Designing a nanobody against a PIN domain

How does a binder grip a surface where nonpolar side chains lie among charges of both signs? Covering the nonpolar parts is favorable, but a charge stripped of water needs a new partner. That is the problem at this largely helical site on a PIN domain-containing protein from the Microgenomates group. All structures and outcomes here are computed predictions, and real binding may differ.

Target: MGKVLIDANVLIGIAREKDALHARAVELMERMKKGYEVWVLNLVVQEAATVLSMRDGMNQARRFHEGYKDLVDVEIGLDNELEKSAWRVFLMQRKKGTSFVDCANLAVIRKYKLDGILTFDEFYPKEIRLSG

Starting nanobody: EVQLVESGGRLVRTGGSLRLSCAASGFTFSKYGMGWFRQAPGKEREVVAAISISGDTIWHADSVKGRFTISRDNAKNTVYLQMNSLKPEDTAVYYCAAGLLFWREEFRYRYWGQGTQVTVSS

Predicted structure:
Amino acid sequence: MGKVLIDANVLIGIAREKDALHARAVELMERMKKGYEVWVLNLVVQEAATVLSMRDGMNQARRFHEGYKDLVDVEIGLDNELEKSAWRVFLMQRKKGTSFVDCANLAVIRKYKLDGILTFDEFYPKEIRLSG
Amino acid sequence: EVQLVESGGRLVRTGGSLRLSCAASGFTFSKYGMGWFRQAPGKEREVVAAISISGDTIWHADSVKGRFTISRDNAKNTVYLQMNSLKPEDTAVYYCAAGLLFWREEFRYRYWGQGTQVTVSS
């Protein structure tokens, strides 16, 4: 039916029991699993694993790596065309601190005509943002 | 309504075998990882085994490794625990659970069954 991208902060929220957004992240994901195909950019998986290693240690990062594929239906990489699009989006940003990975997510949404993104980050336009 | 219903728990003798089943309904079973937990009297609930959505990734606790085997049948919406070489220490209420991230921590599991009693006699 629908197709949505998942952002690192939702993955991290699901993976970390003590995350303030854990309950919201789990509930959001359960709703999406009922009617949506969930996509992830490989860079987002890598970002989430890095954050988990820094905040909770390598055991938690290993557990995430072993299990994250259960959360998503499609994992895609950043090919040369997508990377150029992501850079174009990134270099047009006016706000300080915008991440390249967020811009890459936007490029993915545009290229594959995804219906939105699971995220708690207000960087994303409200009309595509699914946050609970 | 989500339901997980365990069955197969009973009294068995030391060295015996037992197969537990857990029938799932009310959710898309093939989109959840599954686990078996157990709780002995006076002890905290502990994870026994976990299995990924595809069945390709399987984990067993050291205390049961080589003796217990988790498996799943997505066509029947059922997860199983084959329990061989049973010991008195295996006596517990056994619970099946479903979660978005299948791994071995209790908080990762959203839906839980009511439990089935396994008693291993000397």

Numbering runs sequentially along each chain, not by an antibody scheme. The starting nanobody, which makes most of its contacts through the CDR3 loop, is our first lead.

What does I53H do in CDR2, where the binder's Ile53 rests against target Asp70 and hydrogen-bonds to it through the backbone?

Result: The variant ranks lower than the current lead. It has no reliable pose, so contacts cannot tell us why.

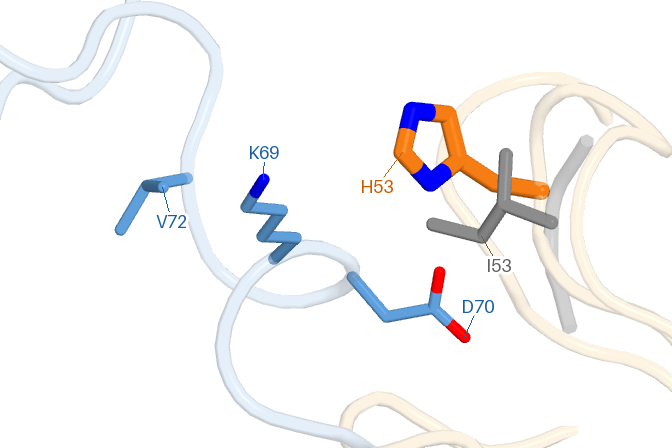
I53H near target Lys69, Asp70 and Val72, with the old side chain gray, the new one orange and target residues blue. Only one of the repeated predictions is pictured each time, with dashes for its possible hydrogen bonds; only those that persist from model to model count as bonds in the text.

What about G33R with R104D? The binder's Gly33 in CDR1 only grazes target Asp70, while its Arg104 in CDR3 sits near another positive charge, target Arg63.

Result: The pair comes out behind in the prediction, with its placement uncertain. The charges look complementary on paper, and we cannot say which replacement is responsible.

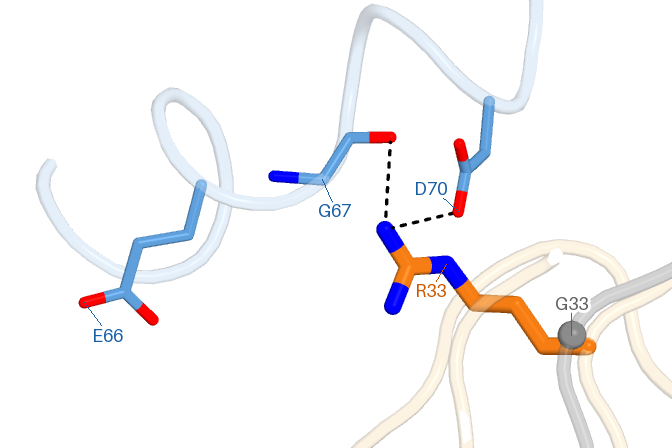
G33R beside target Glu66, Gly67 and Asp70.

How do Y32N and F107Y fare together? The binder's Tyr32 in CDR1 brushes target Glu30, and its Phe107 in CDR3 lies against target Ala15, Glu17 and His22.

Result: They are predicted to destabilize the complex. No dependable pose shows whether the lost ring or the added hydroxyl matters.

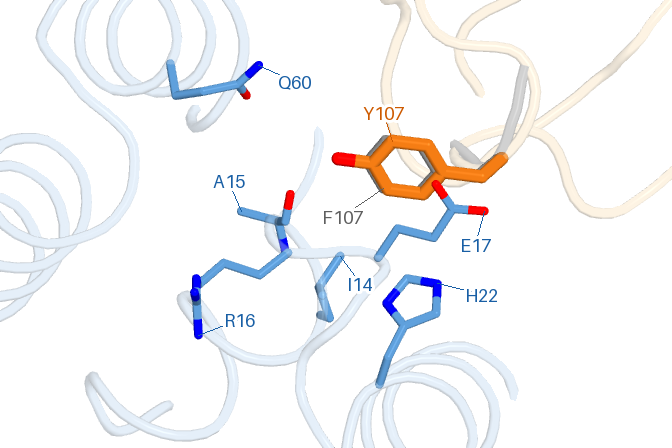
F107Y, laid onto the lead's pose, near target Ala15, Glu17 and His22.

Does R108K matter, given that the binder's Arg108 hydrogen-bonds to target Gln60 and the backbone of target Ala15?

Result: The ranking is about level, and arginine stays. Keeping the positive charge may suffice, though lysine's contacts are uncertain.

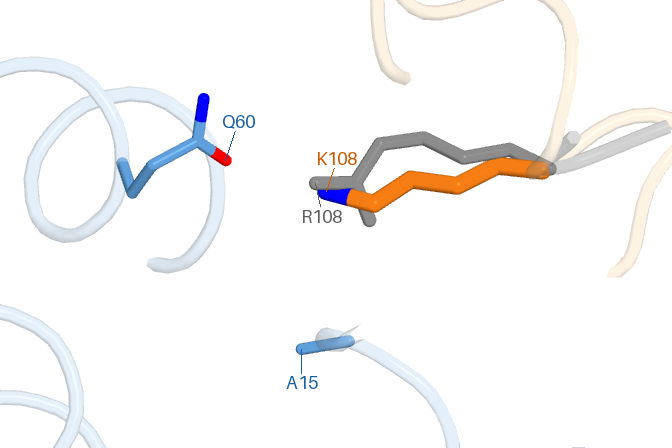
R108K with target Ala15 and Gln60.

What if F107E puts an acid where the binder's ring meets target Ala15, Glu17 and His22?

Result: This variant is inferior by the score. Its pose is unresolved, but repulsion from target Glu17 is a plausible cause.

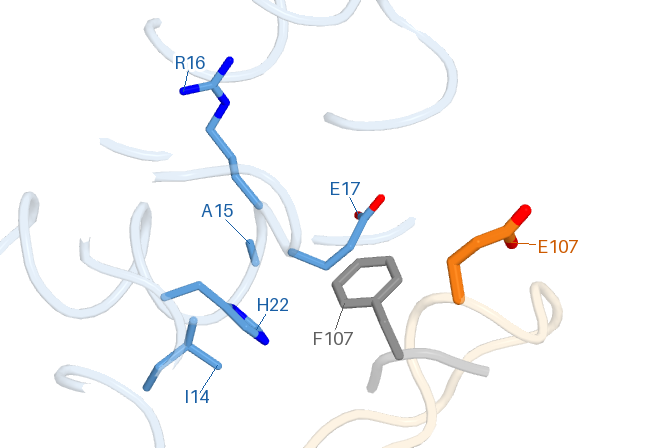
F107E among target Ala15, Glu17 and His22.

What follows from L101M in CDR3, where the binder's leucine touches target Ala15, Gly67 and Leu71?

Result: It ranks far higher and becomes the current lead. Met101 keeps the Gly67 and Leu71 contacts, and binder Arg110 now reaches target Val26. These modest changes hardly explain so large a gain; perhaps a flexible, unbranched chain settles more easily against the helix.

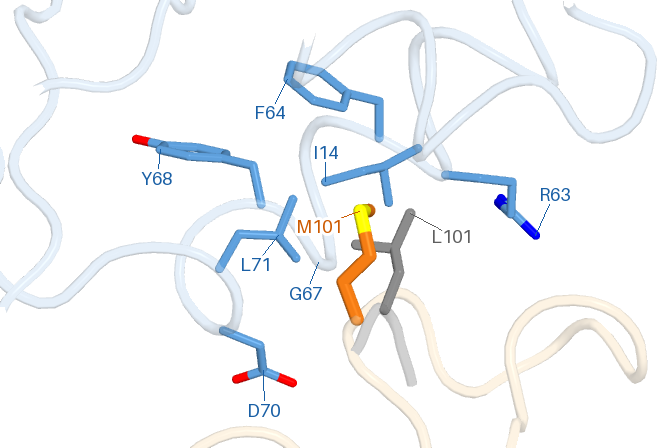
L101M near target Phe64, Gly67 and Leu71.

How about F102E with E105L? In the current lead, binder Phe102 leans on target Glu66, and binder Glu105 hydrogen-bonds to target Gln60.

Result: The pair falls far behind in the prediction and cannot be placed reliably. An acid beside Glu66 may be repelled, and a leucine side chain cannot hydrogen-bond, so either could contribute.

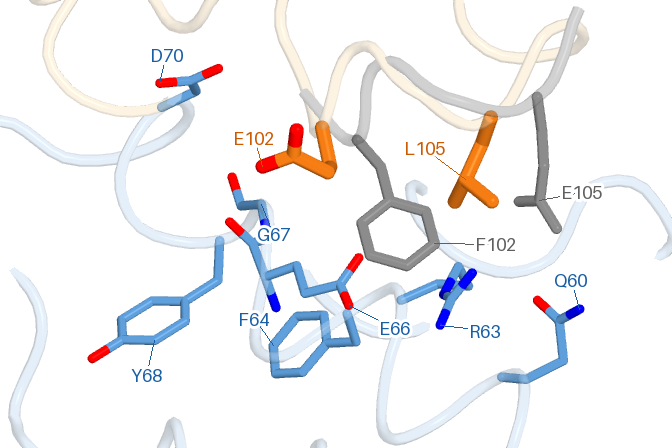
F102E and E105L, laid onto the lead's pose, near target Gln60, Arg63 and Glu66.

What happens when R104L removes a charge? The binder's Arg104 lies against the like-charged target Arg63 and forms a salt bridge with target Glu66.

Result: The replacement is predicted to destabilize the complex. Leu104 still touches Arg63, and binder Met101 adds contact with target Asp70, but the salt bridge is gone. That bridge probably outweighs the neighboring repulsion.

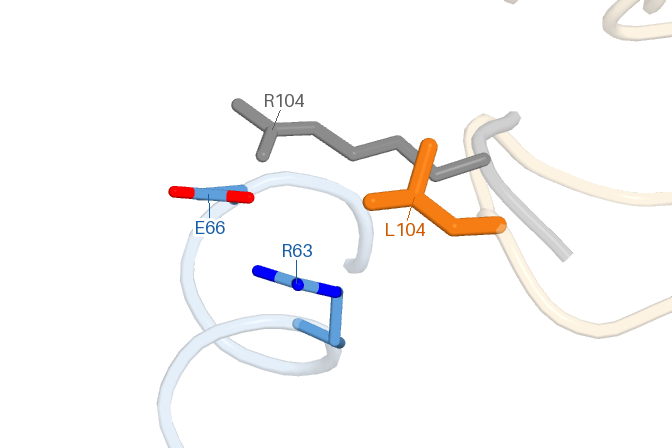
R104L beside target Arg63 and Glu66.

Where does F107S land, now that the binder's ring rests on target Glu17?

Result: It comes out far ahead in the prediction and joins Met101 in the current lead. Ser107 hydrogen-bonds to Glu17, and binder Arg108 gains packing and a salt bridge with the same glutamate. A small, neutral donor seems to suit this acid and may leave room for the arginine, a combination that neither tyrosine nor glutamate offers.

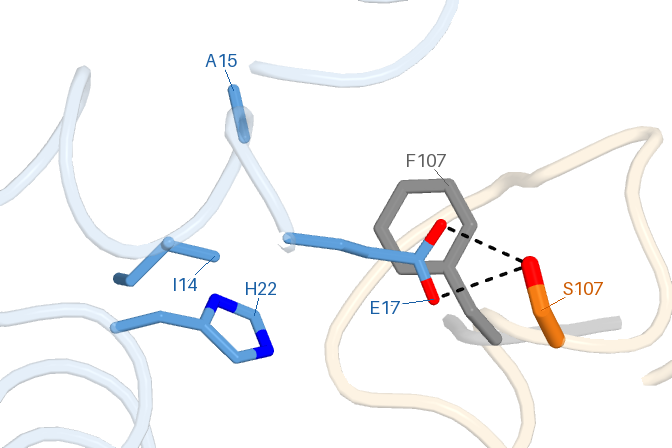
F107S with target Ala15, Glu17 and His22.

What does a ring do in T28F, where the binder's CDR1 threonine scarcely reaches target Lys33?

Result: The variant ranks about the same, so threonine remains. Phe28 touches target Lys34, a contact that apparently adds little.

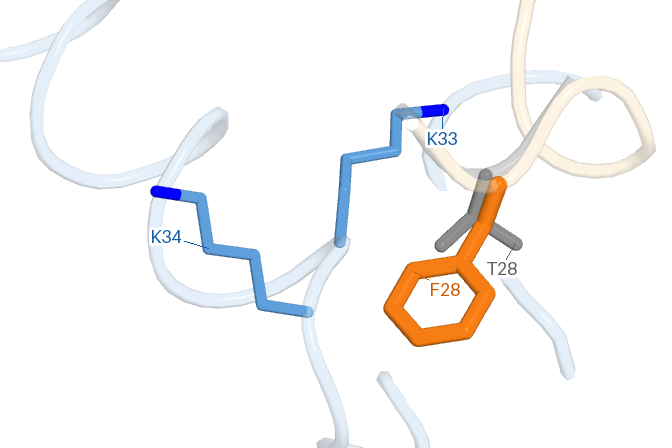
T28F near target Lys33 and Lys34.

What of L100N with R104S? The binder's Leu100 nestles among target Val26, Met29, Glu30 and Lys33, while its Arg104 touches target Arg63 and pairs with Glu66.

Result: This variant is far inferior by the score and has no trustworthy pose. It probably gives up both nonpolar packing and a salt bridge, in shares we cannot separate.

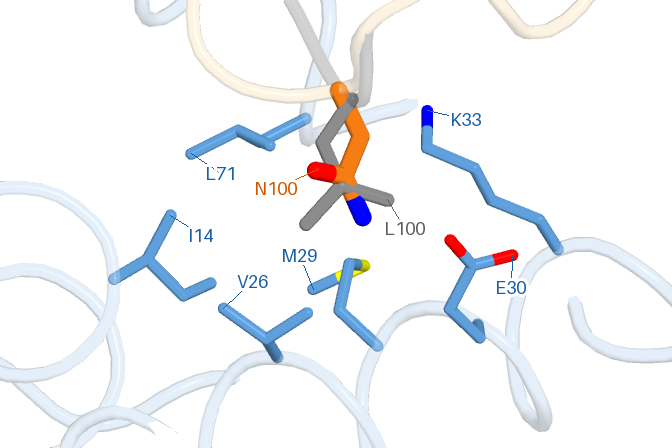
L100N, laid onto the lead's pose, among target Val26, Met29, Glu30 and Lys33.

How does I53R with R110L compare? The binder's Ile53 still contacts target Asp70, and its Arg110 in CDR3 touches target Val26 and forms a salt bridge with Glu30.

Result: The pair ranks higher, and both replacements enter the current lead. Although close to the positive target Lys33, Arg53 keeps the Asp70 contacts, hydrogen-bonds to the backbones of target Asp70 and Val72, and forms a salt bridge with target Asp73. Leu110 lies against Val26 and Glu30 without the old bridge.

In CDR1, binder Thr28 and Lys31 gain hydrogen bonds to the target backbone at Lys33 and Tyr36 respectively, while binder Tyr32 lets go of Glu30. Arginine's reach and charge may supply what histidine could not at position 53, but neither replacement is tested alone.

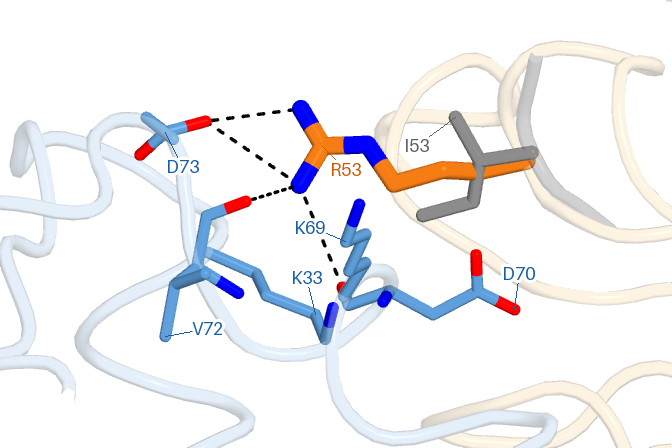
I53R near target Lys33, Asp70, Val72 and Asp73.

What should we expect from T28W with M101R? The binder's Thr28 bonds to the backbone of target Lys33, and its Met101 now lies against target Phe64, Gly67, Tyr68, Asp70 and Leu71.

Result: Together they are predicted to destabilize the complex greatly, and no clear pose emerges. A charge in methionine's mostly nonpolar surroundings is a likely cause, though tryptophan may contribute.

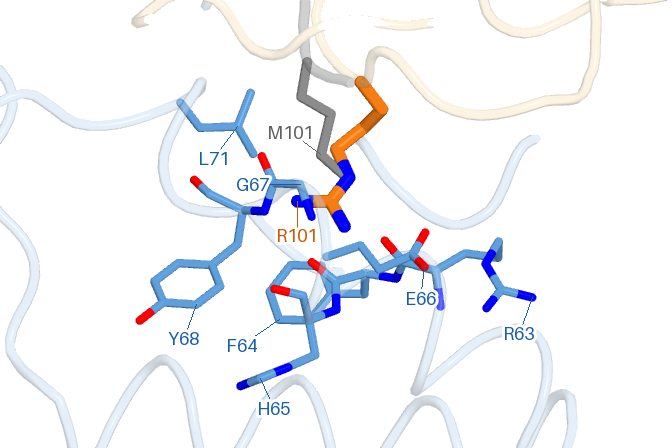
M101R, laid onto the lead's pose, near target Phe64, Gly67, Tyr68 and Leu71.

What does Y32F change by removing the hydroxyl from a binder ring that rests on target Lys33?

Result: The prediction is essentially unchanged, and tyrosine is kept. Phe32 touches the same lysine, suggesting that the hydroxyl is dispensable here.

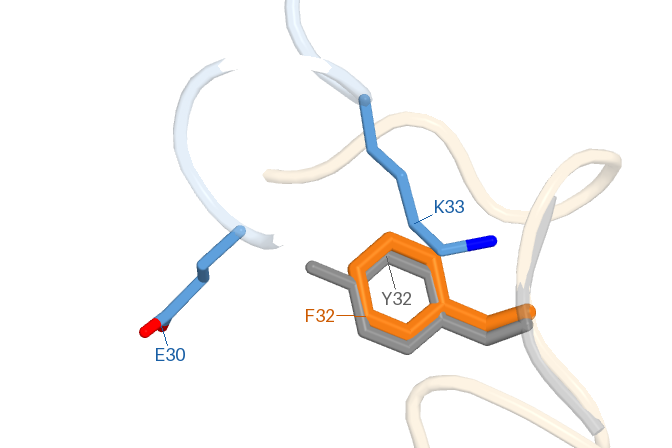
Y32F beside target Glu30 and Lys33.

What comes of Y32W with F102Y? The binder's Tyr32 touches target Lys33, and its Phe102 touches target Glu66 while bonding through its backbone to target Asp70.

Result: The variant roughly ties with the current lead and is not carried forward. Both rings keep those contacts, with Trp32 adding target Glu30 and Tyr102 adding target Gly67. However, binder Arg108 loses its bridge to target Glu17 and binder Leu110 leaves Glu30, so gains and losses may cancel.

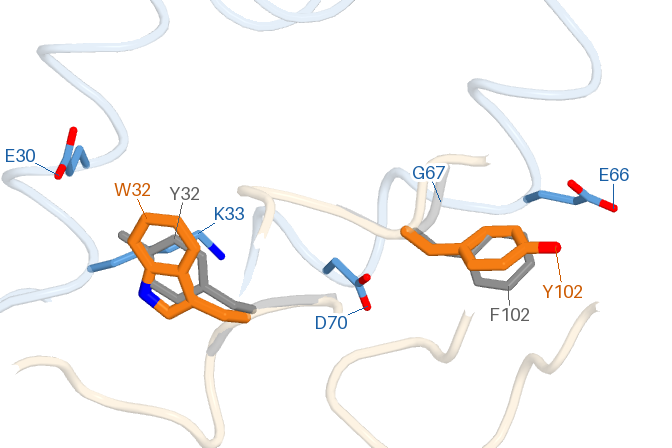
Y32W and F102Y with target Glu30, Lys33, Glu66, Gly67 and Asp70.

The best design overall carries I53R, L101M, F107S and R110L. It ranks far above the start, and its interface is predicted with confidence.

Final nanobody: EVQLVESGGRLVRTGGSLRLSCAASGFTFSKYGMGWFRQAPGKEREVVAAISRSGDTIWHADSVKGRFTISRDNAKNTVYLQMNSLKPEDTAVYYCAAGLMFWREESRYLYWGQGTQVTVSS

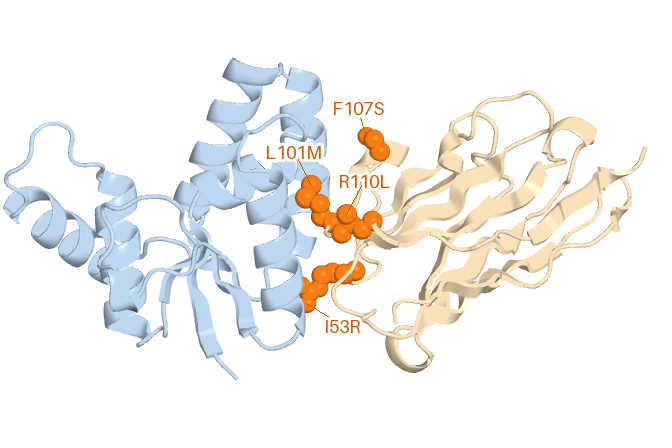
The final complex, with the target pale blue, the binder pale orange and side chains that differ from the start as orange spheres.

So what does this target want? The predictions favor a nonpolar center in the binder's CDR3, with leucine at 100 against target Val26 and Met29, and flexible methionine at 101 against target Phe64, Gly67, Tyr68 and Leu71. Around it they favor partners for the target's acids: arginine at binder position 104 for Glu66, and small, neutral serine at 107 beside a positive residue at 108 for Glu17. Arginine at binder position 53, reaching target Asp70 and Asp73, is favored in combination with leucine at 110.

Exchanging one aromatic ring for another at binder positions 32 and 102, or adding one at 28, makes little predicted difference. The single replacements to avoid are histidine at 53, leucine at 104 and glutamate at 107. Less directly, the paired variants warn against polar or charged side chains at 100 and 101, and against an acid at 102.